Swaps in an antibody Fv against an HNH/Endo VII nuclease toxin

The target is an HNH/Endo VII superfamily nuclease toxin from Eubacteriales, possibly a single domain of it: MKGYNSDYGGGGNGKAVNGEDYNGAGSKSVGRVDSVNITADVHSVPTTGEPNSVSKNYKDGKLDSERYYDGDGNAYLDIDYSDHGNPKTHPKVPHEHNIWFDNDGGFHRGRDKGINK

The starting Fv, with heavy and light chains each numbered sequentially: VH: EVQLQESGPSLVKPSQTLSLTCSVTGDSITSGPQSWIRKFPGNKLEYMGYISSRGRAYYHPSLKSRISITRDTSKNQHYLQLSSVTTEDTATYYCANGPMQYWGEGTLVTVSA VL: DIVLTQSPATLSVTPGDSVSLSCRASQSKEINVHWYQQKSHESPRLLIKYNSKLASGIPSRFSGSGSGTDFTLSINSVETEDFGMYFCQQNSGVKFTFGGGTKLEIK

This is the structural model for those sequences.
């Protein structure tokens, strides 16, 4: 994605198996990453994606979040790098959310929590 | 290279349970999703369901009451059971590995009295 | 459930023609569309994943586009080996559905 600024709020230095860069915030919750996808200014990020990948989601040229997909292509972790313009209504960034699917395939995103270092 | 092969009966009577096996070589069935798909006469495909890398099964809602997908990781096989079949279940059945990147050759199952 | 409607049902073309196959979703949700080819007596073959990404080993004359409810598979300069059935498929979470298919046949 030419023309976008580098990572926002990042101190991470994650590198996918194919050599592409992502942030990860140093989180131990991040599993295998084979490839990186980039999206910008989307309304919502898909709940499924390429197996063992991360989607780097930009807003206004800045890294807003990363969504991690497991070997089944299911999202399992979000890392937010943006305070969404109002840090008083959002916890300290970066933070992470666990993601899971229930028995009927319902999508669930847990509450924010500090990066699992 | 990943190879998949379906096996099971080619003829099943109405009201019986259709049981198929997918044998996988070249990769572990725990490395990604393992799916079942069928093709009806008239070239219509239906995604039936899958078993996840962690062993959880997810099913198409129209089949949920009569489908079961299970696996045996020591044999590197996964299994389809479809109960209470009717002639409308006549189809070619495929198994697929990963995000449906690798497919078996398919096996025709006819449901007939 | 999301229904995928493919059109046209049959498309008759001469090798060398460029064509577009349509897939329309009944709902605009967080979906990705994947495209498969199935030739006579063969298993389906993945062509395009995640709306627009070319699958490994697939010739560059195939391309995909679209978002929301409207998705397109394009074939630039159809070759004789391209005749067969084409299916779109979506996943919304863990629920997967296929379109009804388009038959690409020689005129």
């Amino acid at each position: 994605m030419k023309g976008y600024n580098s990572d926002y709020g990042g101190g991470g230095n994650g590198k996918a198996v194919n050599g592409e860069d992502y942030n990860g915030a140093g989180s131990k919750s991040v599993g295998r990453v084979d490839s990186v996808n980039i999206t910008a200014d989307v309304h919502s990020v898909p709940t499924t994606g390429e197996p063992n990948s991360v989607s780097k989601n930009y807003k206004d040229g800045k890294l807003d979040s990363e969504r991690y997909y497991d070997g089944d292509g299911n999202a399992y972790l979000d890392i937010d790098y943006s305070d969404h313009g109002n840090p008083k209504t959002h916890p300290k960034v970066p933070h992470e959310h666990n993601i899971w699917f229930d028995n009927d395939g319902g999508f669930h995103r847990g509450r924010d929590k500090g990066i699992n270092k | 290279e990943v190879q998949l092969q379906e096996s099971g009966p080619s003829l099943v009577k109405p009201s019986q349970t259709l049981s198929l096996t997918c044998s996988v070589t070249g990769d572990s069935i725990t490395s990604g999703p393992q799916s079942w798909i069928r093709k009806f006469p008239g070239n219509k495909l239906e995604y039936m369901g899958y078993i996840s890398s962690r062993g959880r099964a997810y099913y198409h809602p129209s089949l949920k009451s009569r489908i079961s997908i299970t696996r045996d990781t020591s044999k590197n096989q996964h299994y389809l059971q479809l109960s209470s079949v009717t002639t409308e279940d006549t189809a070619t059945y495929y198994c697929a590995n990963g995000p449906m990147q690798y497919w078996g050759e398919g096996t025709l199952v006819t449901v007939s009295a | 459930d999301i229904v995928l409607t493919q059109s046209p049902a049959t498309l008759s073309v001469t090798p060398g023609d460029s064509v577009s196959l349509s897939c329309r979703a009944s709902q605009s949700k967080e979906i990705n569309v994947h495209w498969y080819q199935q030739k006579s007596h063969e298993s389906p073959r993945l062509l395009i994943k995640y709306n627009s990404k070319l699958a490994s080993g697939i010739p560059s004359r195939f391309s995909g586009s679209g978002s929301g409810t409207d998705f397109t598979l394009s074939i630039n300069s159809v070759e004789t080996e391209d005749f067969g059935m084409y299916f779109c498929q979506q996943n919304s979470g863990v629920k997967f559905t296929f379109g009804g298919g388009t038959k690409l046949e020689i005129k």

All structures and binding effects here are predicted by computer, and none is measured.

Is heavy P33A something I'd regret ordering? Probably; predicted binding gets worse. Heavy P33, in CDR-H1, rests against D72 in a target loop, and with alanine the Fv cannot be placed reliably. Proline both offers a contact surface and restrains the backbone, and either loss may matter. The starting design remains the template.

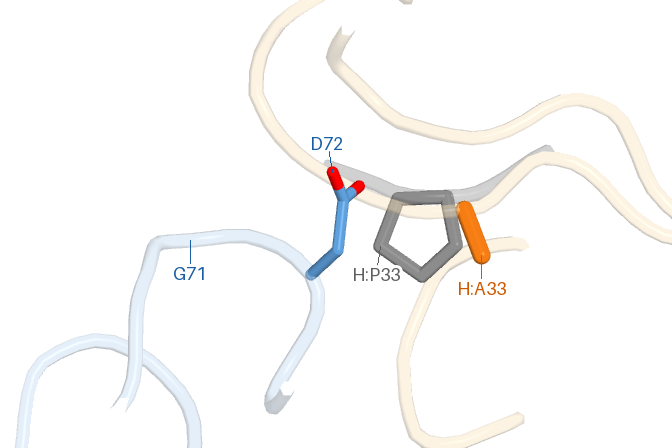
Heavy P33A laid onto the earlier pose near target G71 and D72, with the old side chain gray, the new one orange and target residues blue. Each close-up shows one of several predicted models, with close polar atoms joined by dashes; the text counts only contacts that most of the models share.

Does light S92Y/V94L bind more tightly or more loosely than the template? More loosely, by prediction, so it is dropped. In CDR-L3, light S92 has no lasting contact and light V94 only grazes target N74, F101 and G105. Both swaps add bulk, but the mutant's binding mode is too uncertain to show whether either causes crowding.

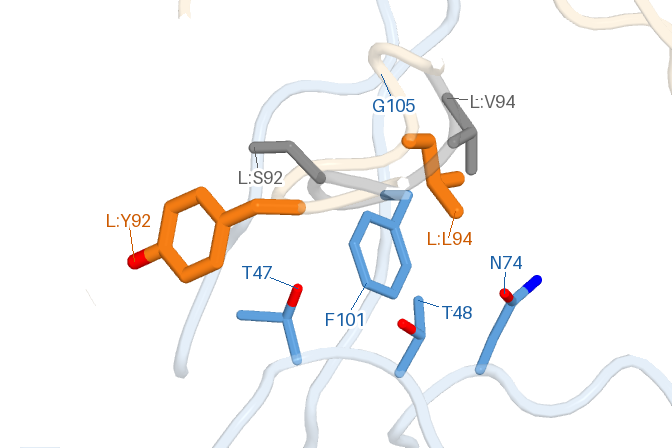
Light S92Y/V94L near target T47, T48, N74, F101 and G105.

Would light Y50V/K53T compromise the hold on the target? Yes, the predicted hold weakens, and the template stays. In CDR-L2, light Y50 lies against target G49 and E50 and hydrogen-bonds to the G49 backbone. Light K53 forms a salt bridge with target E50 and a hydrogen bond with target N37. No dependable pose emerges for the mutant, plausibly because valine lacks the ring and hydroxyl, and threonine the reach and charge.

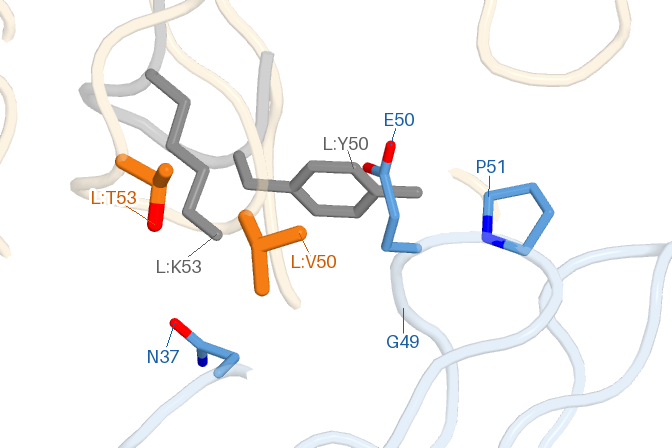
Light Y50V/K53T near target N37, G49, E50 and P51.

What's the binding verdict on heavy G32Y? Unfavorable: predicted binding is weaker, and the swap is left behind. Heavy G32, in CDR-H1, just brushes target G71 and D72, while the tyrosine mutant has no settled placement. The ring may not fit, or the loop may need a backbone shape that favors glycine.

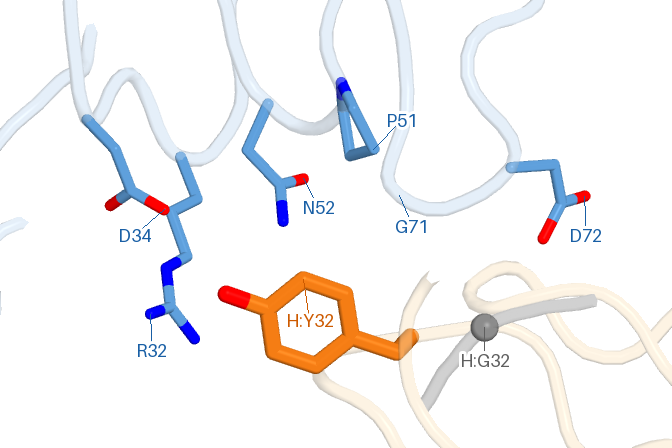
Heavy G32Y near target P51, N52, G71 and D72.

Would I regret ordering heavy Y58Q with light G93A? Probably; binding is expected to worsen, so neither is kept. Heavy Y58, in CDR-H2, skims target D102 and N103, and light G93, in CDR-L3, skims target T47, T48 and F101. The mutant's pose is unreliable. Losing the aromatic ring could be the cost, but its effect cannot be separated from the alanine's.

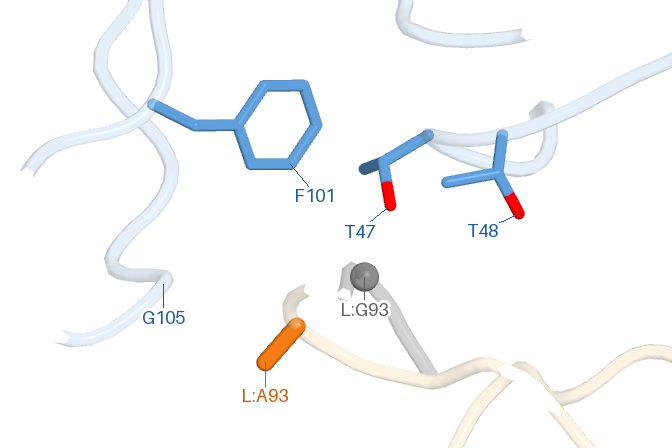
Light G93A near target T47, T48, F101 and G105.

Does heavy G98R with light E30P tighten or loosen binding? It tightens predicted binding, and this mutant becomes the template. Heavy position 98, in CDR-H3, has no persistent target contact before or after. Light P30, in CDR-L1, sits against target S44 and P46 just as the glutamate did. Proline may steady the loop and suit this uncharged patch, but the contacts neither explain the gain nor assign it to one swap.

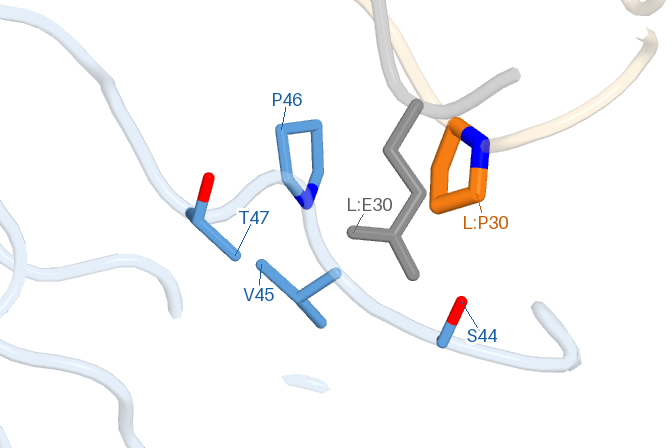
Light E30P near target S44, V45, P46 and T47.

Is light K95R likely to compromise the hold? Unlikely; the modelled hold stays about the same. Light K95, in CDR-L3, only just reaches target D104, and arginine keeps the positive charge without making a stable contact. The position seems peripheral, and the template retains lysine.

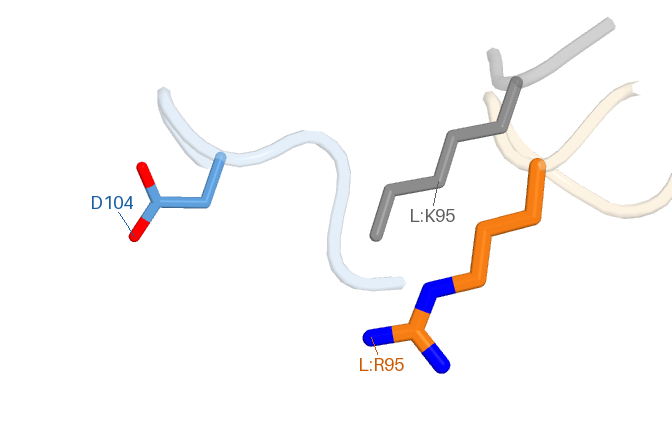
Light K95R near target D104.

What's the verdict on heavy P33G with light S92P? Indifferent: no real change in predicted binding, so the template stands. Heavy G33 trades proline's contact with target D72 for a backbone hydrogen bond to it, using an amide hydrogen that proline lacks. Light P92 makes a backbone hydrogen bond to target T47, where serine had no regular partner.

Elsewhere, heavy Y50 gains contact and a hydrogen bond with target D72, and heavy Y58 settles against target N103, but light P30 loses target P46. These changes may offset one another.

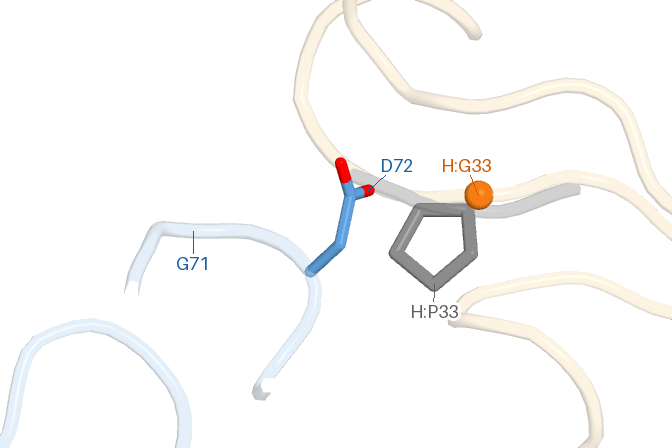
Heavy P33G near target G71 and D72.

Is heavy P33H/S52H an order I'd regret? Very probably; predicted binding gets far worse, and both swaps are discarded. Heavy P33 leans on target D72, and heavy S52, in CDR-H2, lightly meets the same residue. The mutant has no trustworthy pose. Although histidine can pair with aspartate, two rings may be too much for this space.

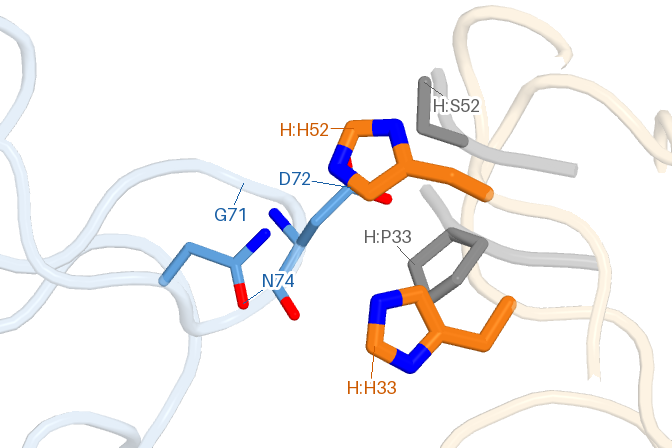
Heavy P33H/S52H near target G71, D72 and N74.

Does light Y50M/N91F bind more tightly or more loosely? Far more loosely, by prediction, leaving the template unchanged. Light Y50 covers target G49 and E50 and hydrogen-bonds to the backbone of both, while light N91, in CDR-L3, hydrogen-bonds to target T48. The mutant cannot be positioned with any certainty. Both replacements are nonpolar, which probably suits this loop's exposed polar groups poorly.

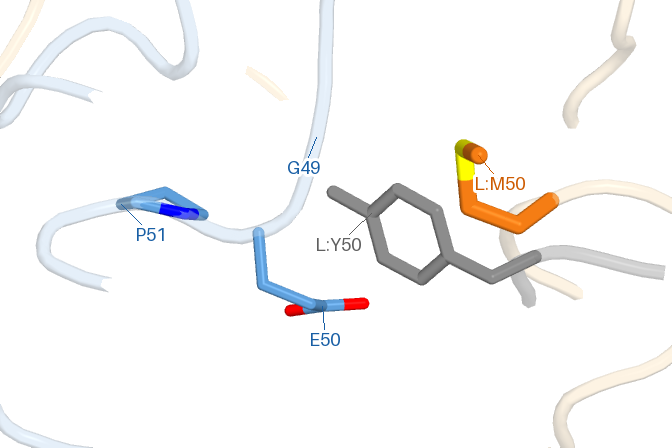
Light Y50M near target G49, E50 and P51.

Would heavy R56K/Y58F compromise the hold? Unlikely; the computed hold is about the same, and the pair is not adopted. In CDR-H2, heavy R56 grazes target F101, D102 and N103, whereas lysine lies along N103 and hydrogen-bonds to it. Heavy Y58 rests on target G105, whereas phenylalanine only brushes target D102 and N103. The ring's hydroxyl seems dispensable, unless the lysine makes up for it.

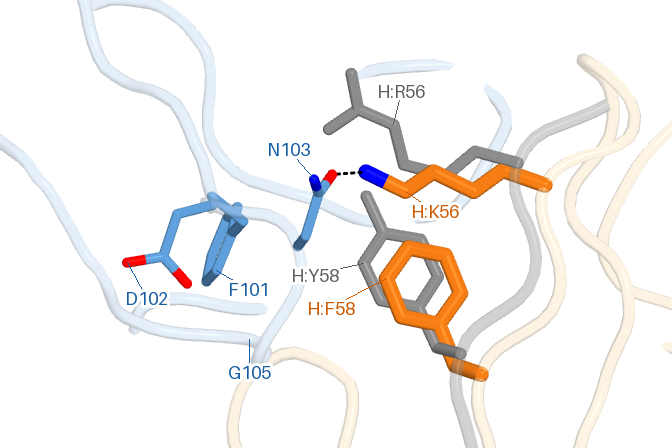
Heavy R56K/Y58F near target F101, D102, N103 and G105.

What's the binding verdict on heavy R56M? Indifferent: predicted binding hardly moves, and arginine stays. Its light contact with target F101, D102 and N103 shrinks to a glancing one with N103. Methionine is long but neutral, so a positive charge here appears to add little in this template.

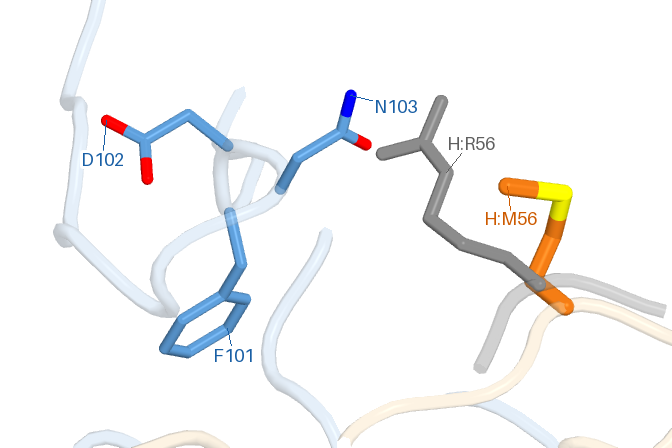
Heavy R56M near target F101, D102 and N103.

Would I regret ordering heavy R54N with light P30E? Very probably; binding is predicted to be far worse, and the template holds. Heavy R54, in CDR-H2, sits at the fringe of target D70 and D72, and light P30 lies against target S44 and P46. No convincing pose is found for the mutant. It removes a positive charge near acidic residues and undoes the earlier proline swap, and either could be responsible.

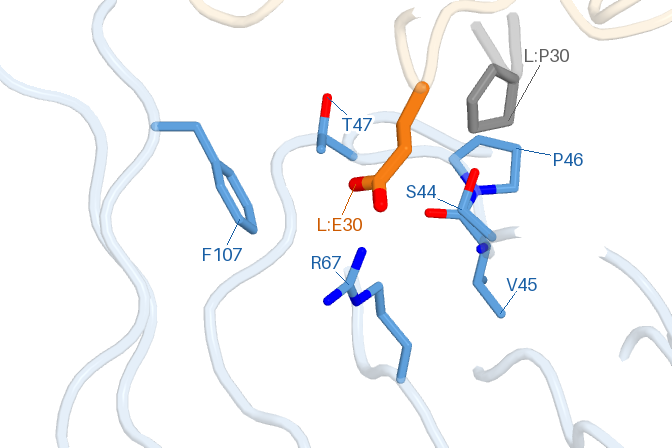
Light P30E near target S44, V45, P46 and T47.

Does heavy M100L bind more tightly or more loosely than the template? More tightly, by prediction, making it the new template. Neither residue at this CDR-H3 position keeps contact with the target, but heavy Y50 gains a hydrogen bond to target N74. The effect is presumably indirect, with branched leucine perhaps changing how the Fv supports its binding loops.

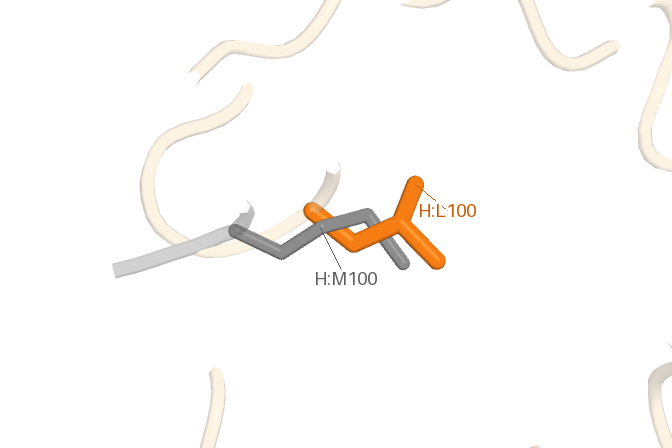
Heavy M100L, with no target residue close enough to be drawn.

Would light G93N/V94L compromise the hold? Unlikely; the modelled hold tightens, and both swaps enter the template. Light N93 keeps glycine's backbone hydrogen bond to target T47 and adds another through its side chain. Light L94 extends valine's contact with target G105 to the ring of target F101, a natural partner for leucine. Light Y50 also picks up a hydrogen bond to the target E50 backbone.

Light V94L fared worse alongside S92Y in the starting design, so its value may depend on its surroundings. Neither swap here can take sole credit.

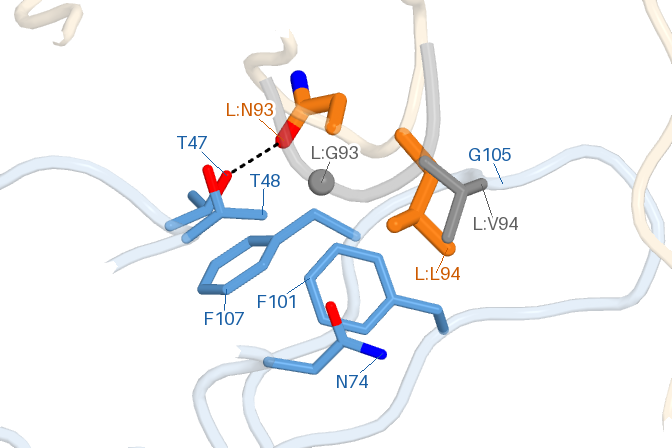
Light G93N/V94L near target T47, T48, F101 and G105.

What's the verdict on heavy Y58V with light P30L? Strongly unfavorable: predicted binding is much weaker, and neither swap is kept. Heavy Y58 lies across target N103 and G105, while valine scarcely reaches N103. Light P30 fits against target S44, V45 and P46, while leucine keeps only P46 and reaches toward target V42. Heavy R56 also loses its hydrogen bonds to the backbone of target F101 and D102. The fit seems to slip at both patches.

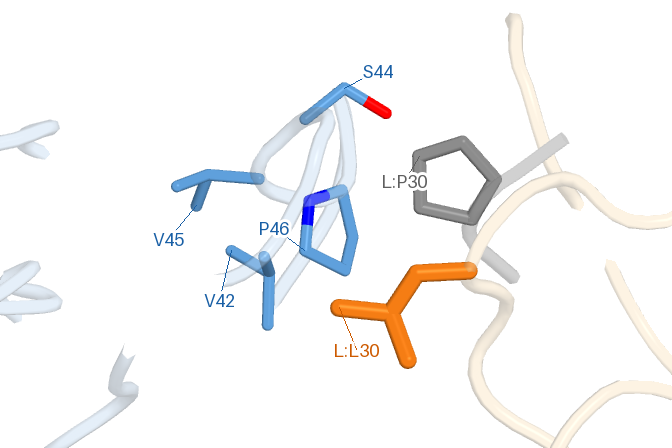
Light P30L near target V42, S44, V45 and P46.

The best design overall carries heavy G98R/M100L and light E30P/G93N/V94L. It is predicted to bind far better than the start, with moderate confidence in its modelled interface: VH: EVQLQESGPSLVKPSQTLSLTCSVTGDSITSGPQSWIRKFPGNKLEYMGYISSRGRAYYHPSLKSRISITRDTSKNQHYLQLSSVTTEDTATYYCANRPLQYWGEGTLVTVSA VL: DIVLTQSPATLSVTPGDSVSLSCRASQSKPINVHWYQQKSHESPRLLIKYNSKLASGIPSRFSGSGSGTDFTLSINSVETEDFGMYFCQQNSNLKFTFGGGTKLEIK

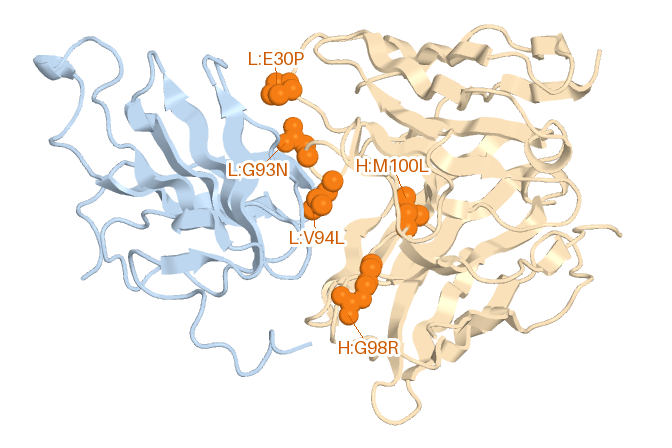
The whole final complex, with the target pale blue, the Fv pale orange and side chains that differ from the start as orange spheres.

What, then, does this target want? Along its S44 to E50 loop, the predictions favor close fit and hydrogen bonding from the light chain. Light P30 lies against target S44 to P46, light N32 meets target P46 and the T48 backbone, and light N93 bonds to target T47. Light Y50 offers a ring and a hydroxyl to target G49 and E50, while light K53 supplies a long, positive side chain for target E50 and N37.

Around target D72, the predictions favor compact residues, with proline at heavy 33 and a hydrogen-bonding serine at heavy 53, while heavy Y50 bonds to nearby target N74. At target F101 to G105, they favor a hydrophobic leucine at light 94 and an aromatic ring at heavy 58. Heavy R56 adds hydrogen bonds there, though it proved replaceable in an earlier template, and framework residue heavy K64 forms a salt bridge with target D104. Leucine at heavy 100 is favored without touching the target.

The predictions argue against tyrosine at heavy 32 and alanine at heavy 33. With less certainty, since these swaps came in pairs, they also discourage histidines at heavy 33 and 52, losing the rings at light 50 or heavy 58, replacing light P30, K53 or N91 or heavy R54, and placing tyrosine at light 92.